Client: The target, a DUF5348 domain-containing protein from Ktedonobacterales, has a phenylalanine on one strand that my nanobody surrounds with a leucine and two phenylalanines of its own. Here are both chains, numbered sequentially rather than by an antibody scheme.

Target: MRKRVREGILIRDENKRYCLHELGVPLERALTFTSGYSAEIWLNREWIAGCIEGDGQDYWFFVEGGRRFLLPEHMKARYTELH

Starting nanobody: QVQLQESGGGLVQAGGSLRLSCAASGSTSGINRQGWYRQAPGKLRELVAAIFSNGGIFYADSVKGRFTISRDNAKNTVYLQMNSLKAEDTAVYYCNAQFRAGRFFEHYWGQGTQVTVSS

Folding the sequences together gives this model.
Amino acid sequence: MRKRVREGILIRDENKRYCLHELGVPLERALTFTSGYSAEIWLNREWIAGCIEGDGQDYWFFVEGGRRFLLPEHMKARYTELH
Amino acid sequence: QVQLQESGGGLVQAGGSLRLSCAASGSTSGINRQGWYRQAPGKLRELVAAIFSNGGIFYADSVKGRFTISRDNAKNTVYLQMNSLKAEDTAVYYCNAQFRAGRFFEHYWGQGTQVTVSS
Repeated sequence: MRKRVREGILIRDENKRYCLHELGVPLERALTFTSGYSAEIWLNREWIAGCIEGDGQDYWFFVEGGRRFLLPEHMKARYTELH
Repeated sequence: QVQLQESGGGLVQAGGSLRLSCAASGSTSGINRQGWYRQAPGKLRELVAAIFSNGGIFYADSVKGRFTISRDNAKNTVYLQMNSLKAEDTAVYYCNAQFRAGRFFEHYWGQGTQVTVSS
């Protein structure tokens, strides 16, 4: 099983959805997050694991145990793909 | 490994009520969260409500005050009580169970149950 880690900056597209803007990747190929995606964001000098969830109005980042906050813009994020 | 079976969907008039059920079988230890998502045609799947193993509850703003999530531990069943239904609640509703897997979350999904709200 091979892992691929994709790292970039969280940005919102024209439809207010969050995308991962990776260095050297054209925006039209940026990963768009949908509800249920597992991801990590860089916060306070540490990678925080969580799940991205859209509720029809806002996007949230849920950590274990039900703590959650609105998904921030312009933060470093990474997504691990399994092959 | 967990299997999820939804029931309770159907056709209902606006203002009516439905109760969805999600029975879990198999390996249920280690569940972090169970919940309901929905997906309407042409729209993205969205989280509707979730109940966490520690008792925490989340509702989407669009359903607060109308929907109630609950869990019966003896039956390994999660319920979604849907009151004051509106046309915009029409969607396929999916039961979900989430497990922590290291630094990732793994999801298990039911097959979905159709809820149709007529005006």

Consultant: That is the target's Phe62, met by the binder's Leu47, Phe52 and Phe58. The site is mostly strands, with several glycines and acidic residues. Nothing here is measured in a lab: structures are predicted, and each effect is judged by how a model rates the interface. I call the best design so far the template, and every mutant is built on it and compared with it.

Client: What about N32S, R33Y, F52L and F104A together? On the target, Asn32 grazes Glu64 and Gly65, Arg33 forms a salt bridge with Glu53, Phe52 rests on Phe62 and Gly66, and Phe104 meets Thr80.

Consultant: This mutant scores far below the template, and the model cannot place it reliably. Losing a charge pair and two aromatic rings could explain that, though the individual effects are inseparable.

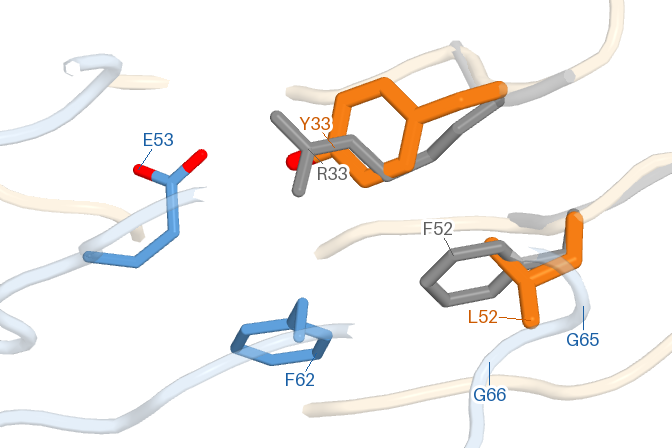
F52L and R33Y overlaid on the earlier pose near target Glu53 and Phe62, with old side chains gray, new ones orange and target residues blue. Dashes in these pictures mark polar contacts in a single prediction; the discussion ignores those that don't recur across predictions.

Client: And F58T, R100K, R103E and F105Y? Phe58 lies against the target's Asp55, Phe62 and Arg68. Arg100 pairs with its Glu64, Arg103 with its Glu40, and Phe105 covers its Gly50 and Glu64.

Consultant: That makes a much poorer predicted binder, with no dependable binding geometry. Glu103 would face the like-charged target Glu40, but that is only one possible cause.

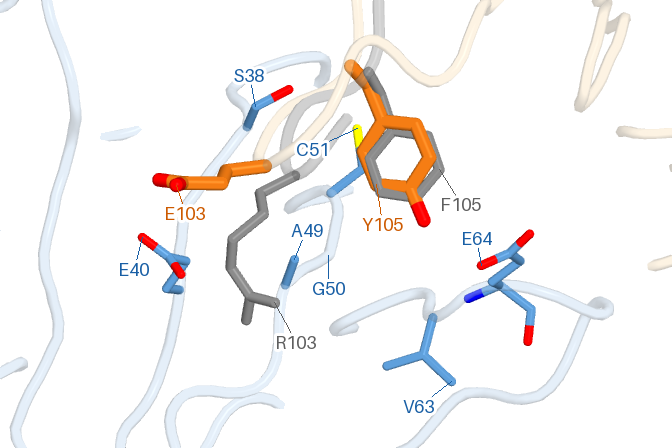
F105Y and R103E near target Glu40, Gly50 and Glu64.

Client: Suppose N32D, F52Y, F58L and R100H. This changes both rings on the target's Phe62 and two residues near its Glu64.

Consultant: It scores far lower, and its position on the target is uncertain. Disturbing both rings while trading a positive charge for a negative one near target Glu64 may be too much.

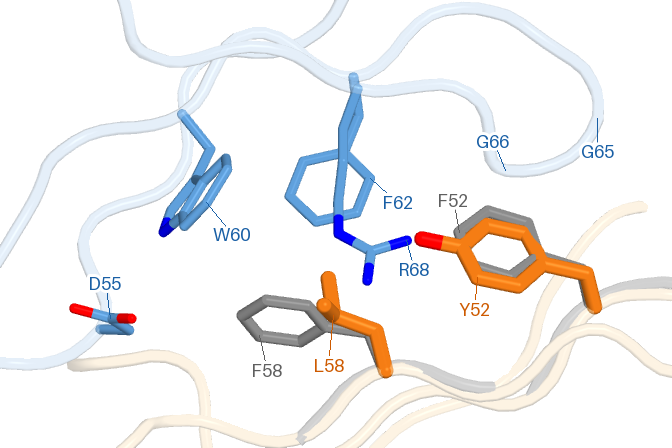
F58L and F52Y overlaid on the earlier pose around target Phe62.

Client: How about N32E, N54H, F58T and F104L? Asn54 hydrogen-bonds to the target's Gly65 backbone, and the others touch its Glu64, Phe62 and Thr80, respectively.

Consultant: The result is a far poorer predicted binder without a convincing docked structure. Threonine would cover much less than Phe58 does, but I cannot single it out.

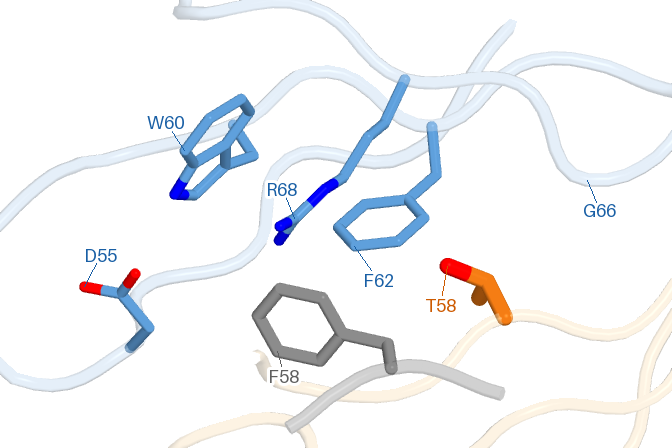
F58T beside target Asp55, Phe62 and Arg68.

Client: What does E106I do alone? Glu106, in CDR3, has no lasting contact with the target.

Consultant: It scores above the template and takes over that role. Ile106 makes no steady contact either, but neighboring Phe105 now packs against the target's Cys51. The benefit may be indirect: isoleucine favors an extended backbone that could settle CDR3, and it removes a negative charge from a loop facing an acidic site.

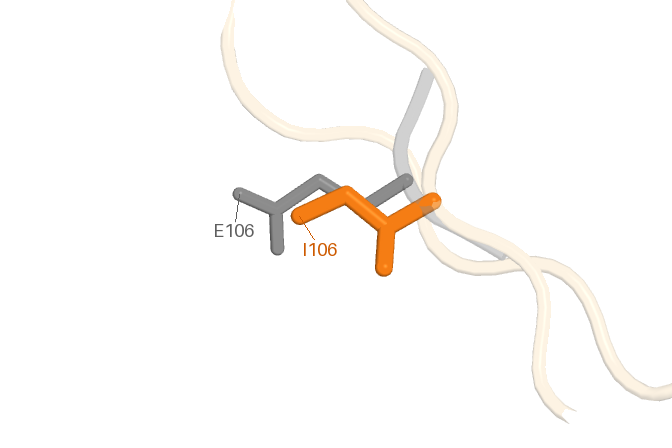
E106I, with no target residue close enough to draw.

Client: Now F58G. In this template, CDR2's Phe58 contacts the target's Asp55, Trp60, Phe62 and Arg68.

Consultant: The mutant falls far below the template, and no trustworthy complex emerges. Here the effect belongs to one position. Glycine removes a ring spanning both aromatic residues and charged side chains, and it may also loosen the binder's strand.

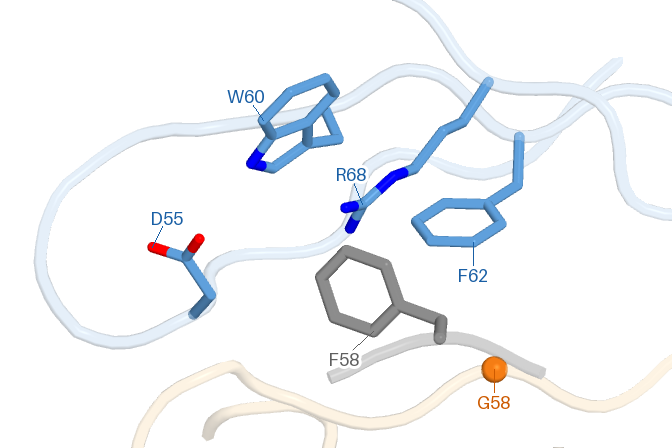
F58G facing target Asp55, Trp60, Phe62 and Arg68.

Client: Consider N54A, I57V, R100Y and F104L. Asn54 bonds to the target's Gly65, Ile57 brushes its Arg68, Arg100 now only skims its Ala49 and Glu64, and Phe104 sits on its Thr80.

Consultant: This is a better predicted binder, so all four replacements join Ile106 in the template. Tyr100 packs on target Ala49 and Glu64, Leu104 reaches target Leu82, and Val57 makes a backbone hydrogen bond to target Arg68. Ala54 hardly touches the target's Gly65, whose backbone now bonds to the binder's Asn32. Phe105 also gains target Ser38 and Val63. Closer CDR3 packing is a plausible reason, although this mutant cannot apportion the credit.

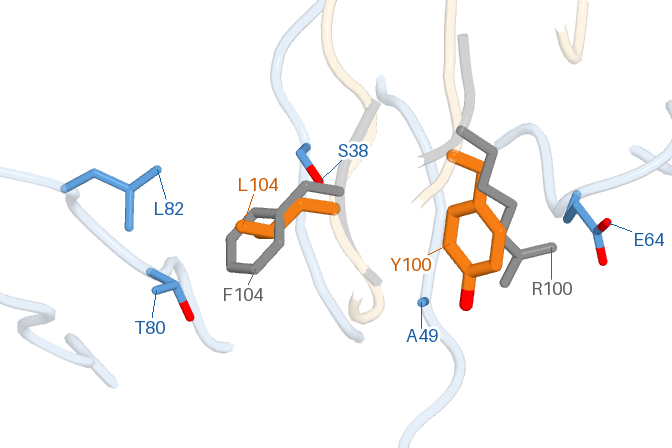
F104L and R100Y near target Ala49, Glu64, Thr80 and Leu82.

Client: What happens with F52W? Phe52 lies over the target's Phe62, Gly65 and Gly66.

Consultant: It scores about level, so the template keeps Phe52. Tryptophan covers the same residues, while the binder's Asn32 loses its bond to target Gly65. Glycines leave the backbone exposed, and that flat surface apparently suits either ring.

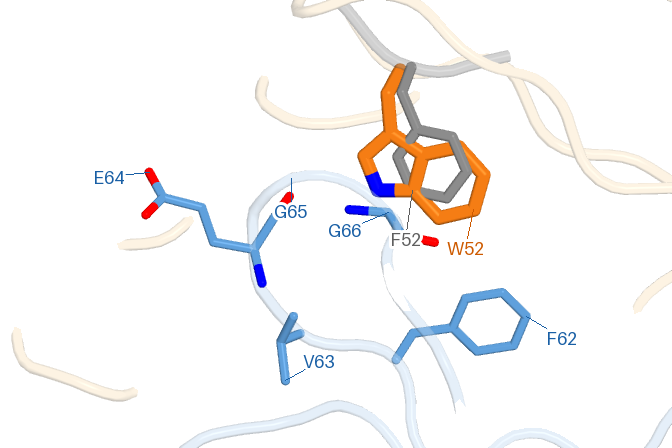
F52W against target Phe62, Gly65 and Gly66.

Client: And R103G? Arg103 forms a salt bridge with the target's Glu40, bonds to its Trp47 backbone and packs on its Ala49, though it also lies near the positive Arg78.

Consultant: That is a poorer predicted binder. Gly103 only brushes target Ser38 and Ala49, and the binder's Tyr100 loses Ala49 too. The arginine's attractions seem to outweigh any repulsion from target Arg78.

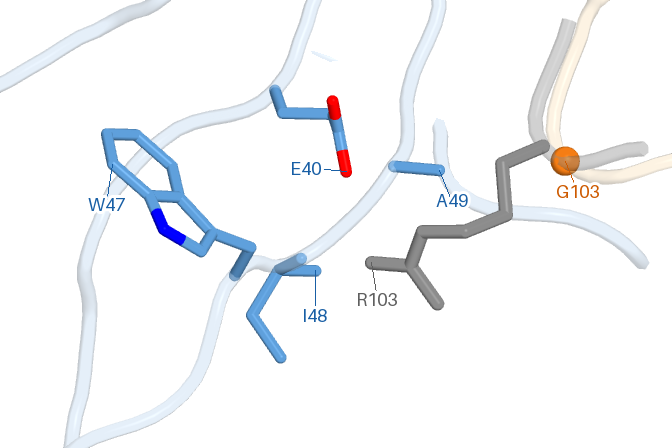
R103G beside target Glu40, Trp47 and Ala49.

Client: Take F105H. Phe105 bonds through its backbone to the target's Ser38 and packs on that residue, Ala49, Gly50, Cys51, Val63 and Glu64.

Consultant: It scores well below the template, a large drop. Histidine keeps the backbone bond but packs only on target Gly50, Cys51 and Val63. The binder's Asn32 and Phe52 lose target Gly65, and Tyr100 loses target Ala49. A smaller, polar ring probably suits this largely nonpolar patch badly and unsettles its neighbors.

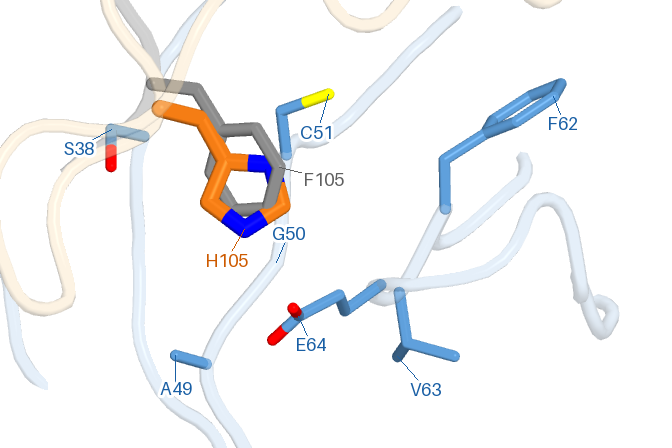
F105H over target Ala49, Gly50, Cys51 and Val63.

Client: What of F52V, F58V, Y100G and F105D? The first two rings flank the target's Phe62, and the others cover its Ala49 and Glu64.

Consultant: The predicted binding is far poorer, with no reliable placement. Four aromatic side chains vanish at once, and aspartate would put charge on a nonpolar patch, so several causes are likely.

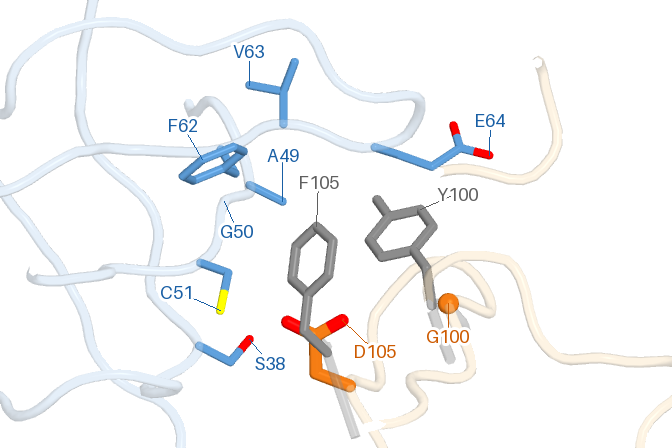
F105D and Y100G overlaid on the earlier pose near target Ala49, Gly50 and Glu64.

Client: How does F105W fare, replacing the same ring over the target's Gly50 and Cys51?

Consultant: It scores far below the template. Trp105 retains the backbone bond and reaches target Phe62, but stops packing on target Ser38, Ala49 and Glu64. The binder's Arg103 gains packing on target Trp47, yet Asn32, Phe52 and Tyr100 lose the same contacts as with histidine. Since smaller and larger rings both do badly, I infer that shape matters as well as hydrophobicity.

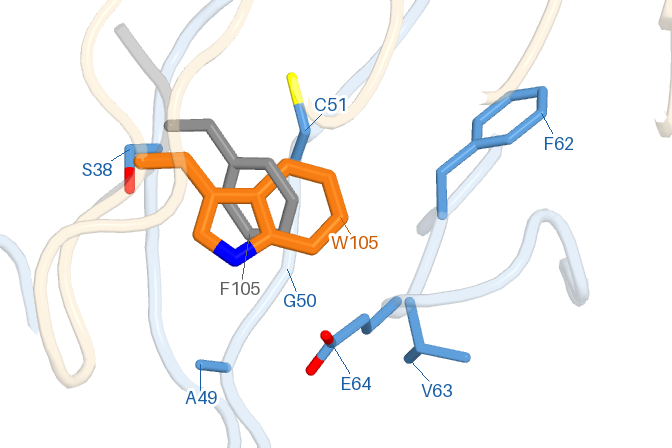
F105W near target Gly50, Cys51, Phe62 and Val63.

Client: Next, V57I, F58Y, Y100L and H107P. Val57 bonds to the target's Arg68, Phe58 spans its Asp55, Trp60, Phe62 and Arg68, Tyr100 covers its Ala49 and Glu64, and His107 bonds to its Gly36 backbone.

Consultant: Together they give a much poorer predicted binder. Ile57 and Pro107 make no steady contact, Tyr58 keeps only target Phe62 and Arg68, and Leu100 only target Glu64. In the framework, Glu46 leaves target Asp55 and Gly56, and Leu47 loses its backbone bond to target Gly54. Despite some new packing elsewhere, this suggests the binder sits less well along the target's Gly54 to Gly56 stretch.

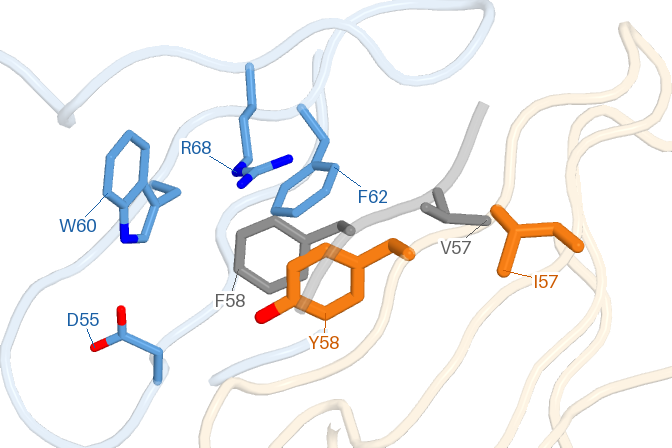
F58Y and V57I near target Asp55, Trp60, Phe62 and Arg68.

Client: What about R33K, Y100T, L104N and F105Y? Their present target partners include Glu53, Ala49, Leu82 and the Gly50 patch, respectively.

Consultant: The mutant scores far lower. Lys33 preserves the salt bridge, but Thr100 loses steady contact and Asn104 merely grazes target Ser38. Tyr105 adds a hydrogen bond to the target's Glu64 backbone, while its packing shrinks to Gly50 and Cys51. The new bond does not appear to repay the lost CDR3 packing.

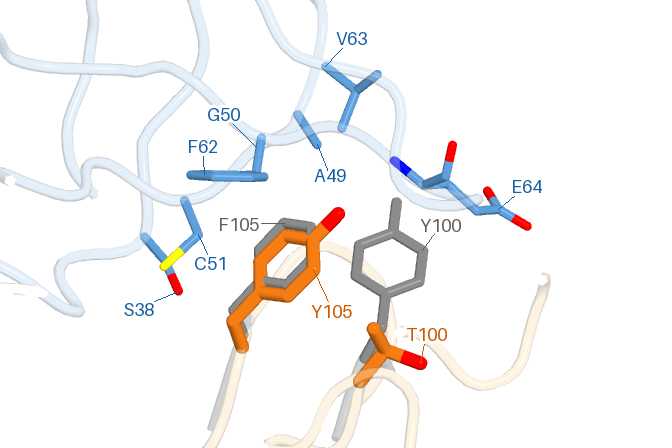
F105Y and Y100T near target Ala49, Gly50, Cys51 and Glu64.

Client: And Y100N by itself? Tyr100 rests on the target's Ala49 and Glu64.

Consultant: It is a far poorer predicted binder. Asn100 hydrogen-bonds to target Glu64 but supplies none of the ring's packing. The binder's Arg103 loses target Ala49, and Asn32 and Phe52 lose target Gly65. Tyrosine's broad face probably supports the surrounding interface in a way that a short polar side chain cannot.

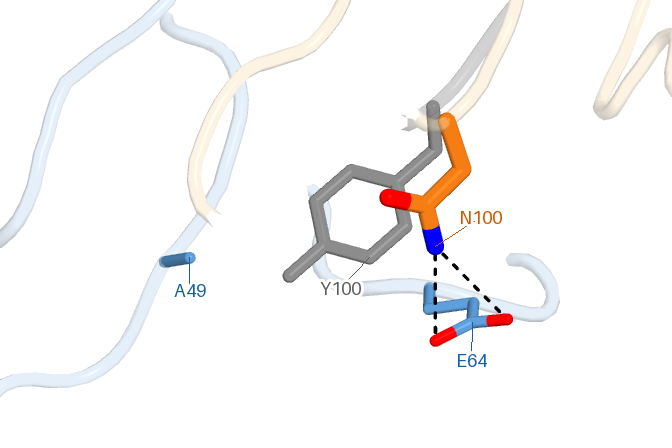
Y100N beside target Ala49 and Glu64.

Client: Suppose R33F, F52L, A54Y and L104P. Arg33 pairs with the target's Glu53, Phe52 lies on its Phe62, Ala54 skims its Gly65, and Leu104 meets its Leu82.

Consultant: This scores far below the template, leaving the binding arrangement unresolved. The missing salt bridge, the lost ring, crowding by tyrosine or a proline constraining CDR3 could each contribute.

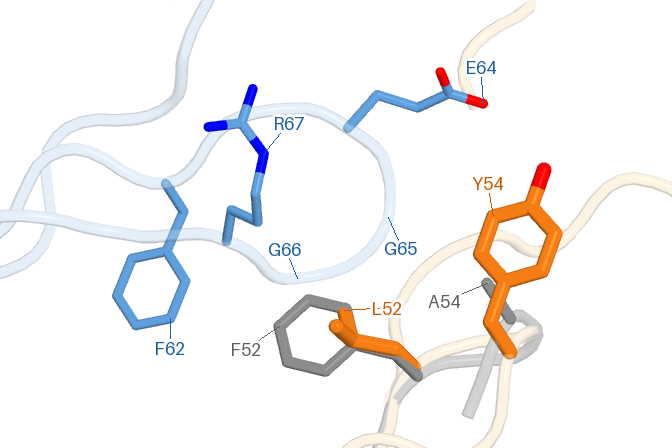
F52L and A54Y overlaid on the earlier pose near target Phe62, Gly65 and Gly66.

Client: What does A54T do? Ala54 has only a glancing contact with the target's Gly65.

Consultant: As a predicted binder it is about the same, and Ala54 stays. Threonine packs on target Gly65 and hydrogen-bonds to its backbone. That bond may simply replace one with water, bringing little net gain.

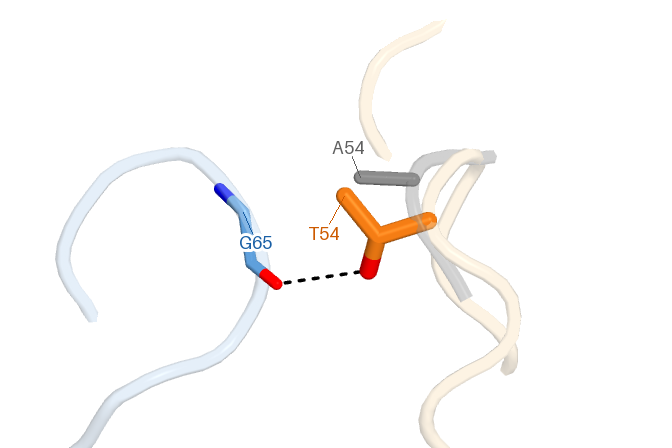
A54T beside target Gly65.

Client: How about N32H, F52L, V57T and F58Y? Asn32 bonds to the target's Gly65, Val57 to its Arg68, and both rings touch its Phe62.

Consultant: It scores much lower, and the model finds no secure way to dock it. Every mutant carrying Leu52 or Tyr58 does badly, which hints at disturbed packing around target Phe62, but neither replacement appears alone.

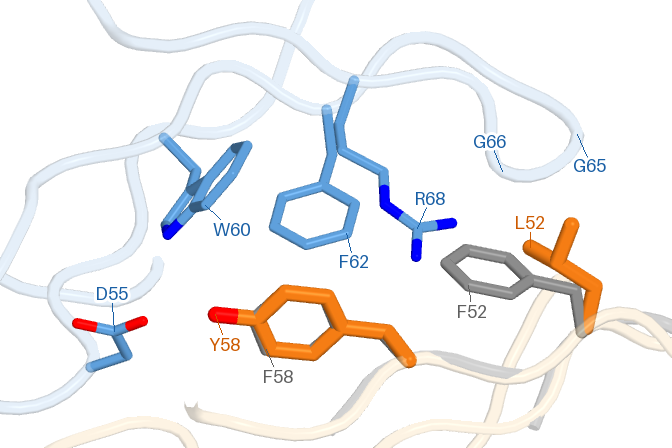
F58Y and F52L overlaid on the earlier pose around target Phe62.

Client: And L104T? Leu104 packs against the target's Leu82.

Consultant: It scores on a par with the template, which keeps Leu104. Threonine just brushes target Ser38, and the binder's Phe105 loses packing on target Ser38 and Val63. Those contacts, like the one with target Leu82, seem dispensable.

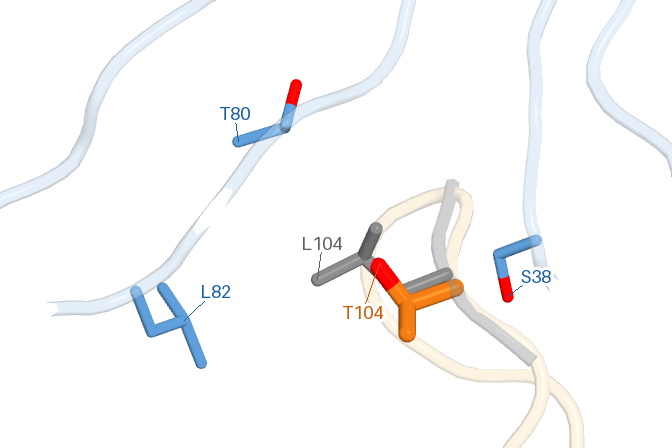
L104T near target Ser38, Thr80 and Leu82.

Client: Which design comes out best overall?

Consultant: The template carrying N54A, I57V, R100Y, F104L and E106I. It is a far better predicted binder than the starting nanobody, with a confidently modelled interface.

Its sequence is: QVQLQESGGGLVQAGGSLRLSCAASGSTSGINRQGWYRQAPGKLRELVAAIFSAGGVFYADSVKGRFTISRDNAKNTVYLQMNSLKAEDTAVYYCNAQFYAGRLFIHYWGQGTQVTVSS

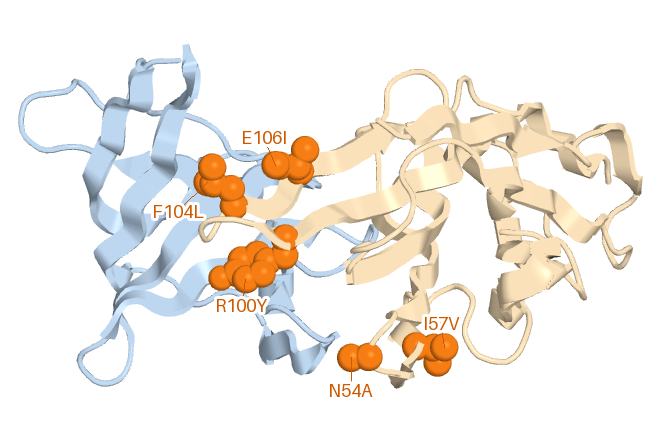
The final complex, with the target pale blue, the binder pale orange and side chains differing from the start as orange spheres.

Client: So what does this target want from a binder?

Consultant: The predictions favor aromatic rings lying on its strands. The clearest binder positions are Phe58 against target Trp60 and Phe62, Tyr100 over target Ala49 and Glu64, and Phe105 over target Gly50 and Cys51. Position 52 accepts phenylalanine or tryptophan.

They also favor arginine at 103, facing target Glu40, and isoleucine over glutamate at 106, even without direct contact. Binder Arg33 pairs with target Glu53, and framework Tyr37, Arg45 and Leu47 add hydrogen bonds, though none of these is tested alone. There is more freedom at 54, where alanine or threonine serves, and at 104, where leucine or threonine does.

The predictions argue against glycine at 58 or 103, against histidine or tryptophan at 105, and against giving up the ring at 100 for a small side chain, even one that adds a hydrogen bond.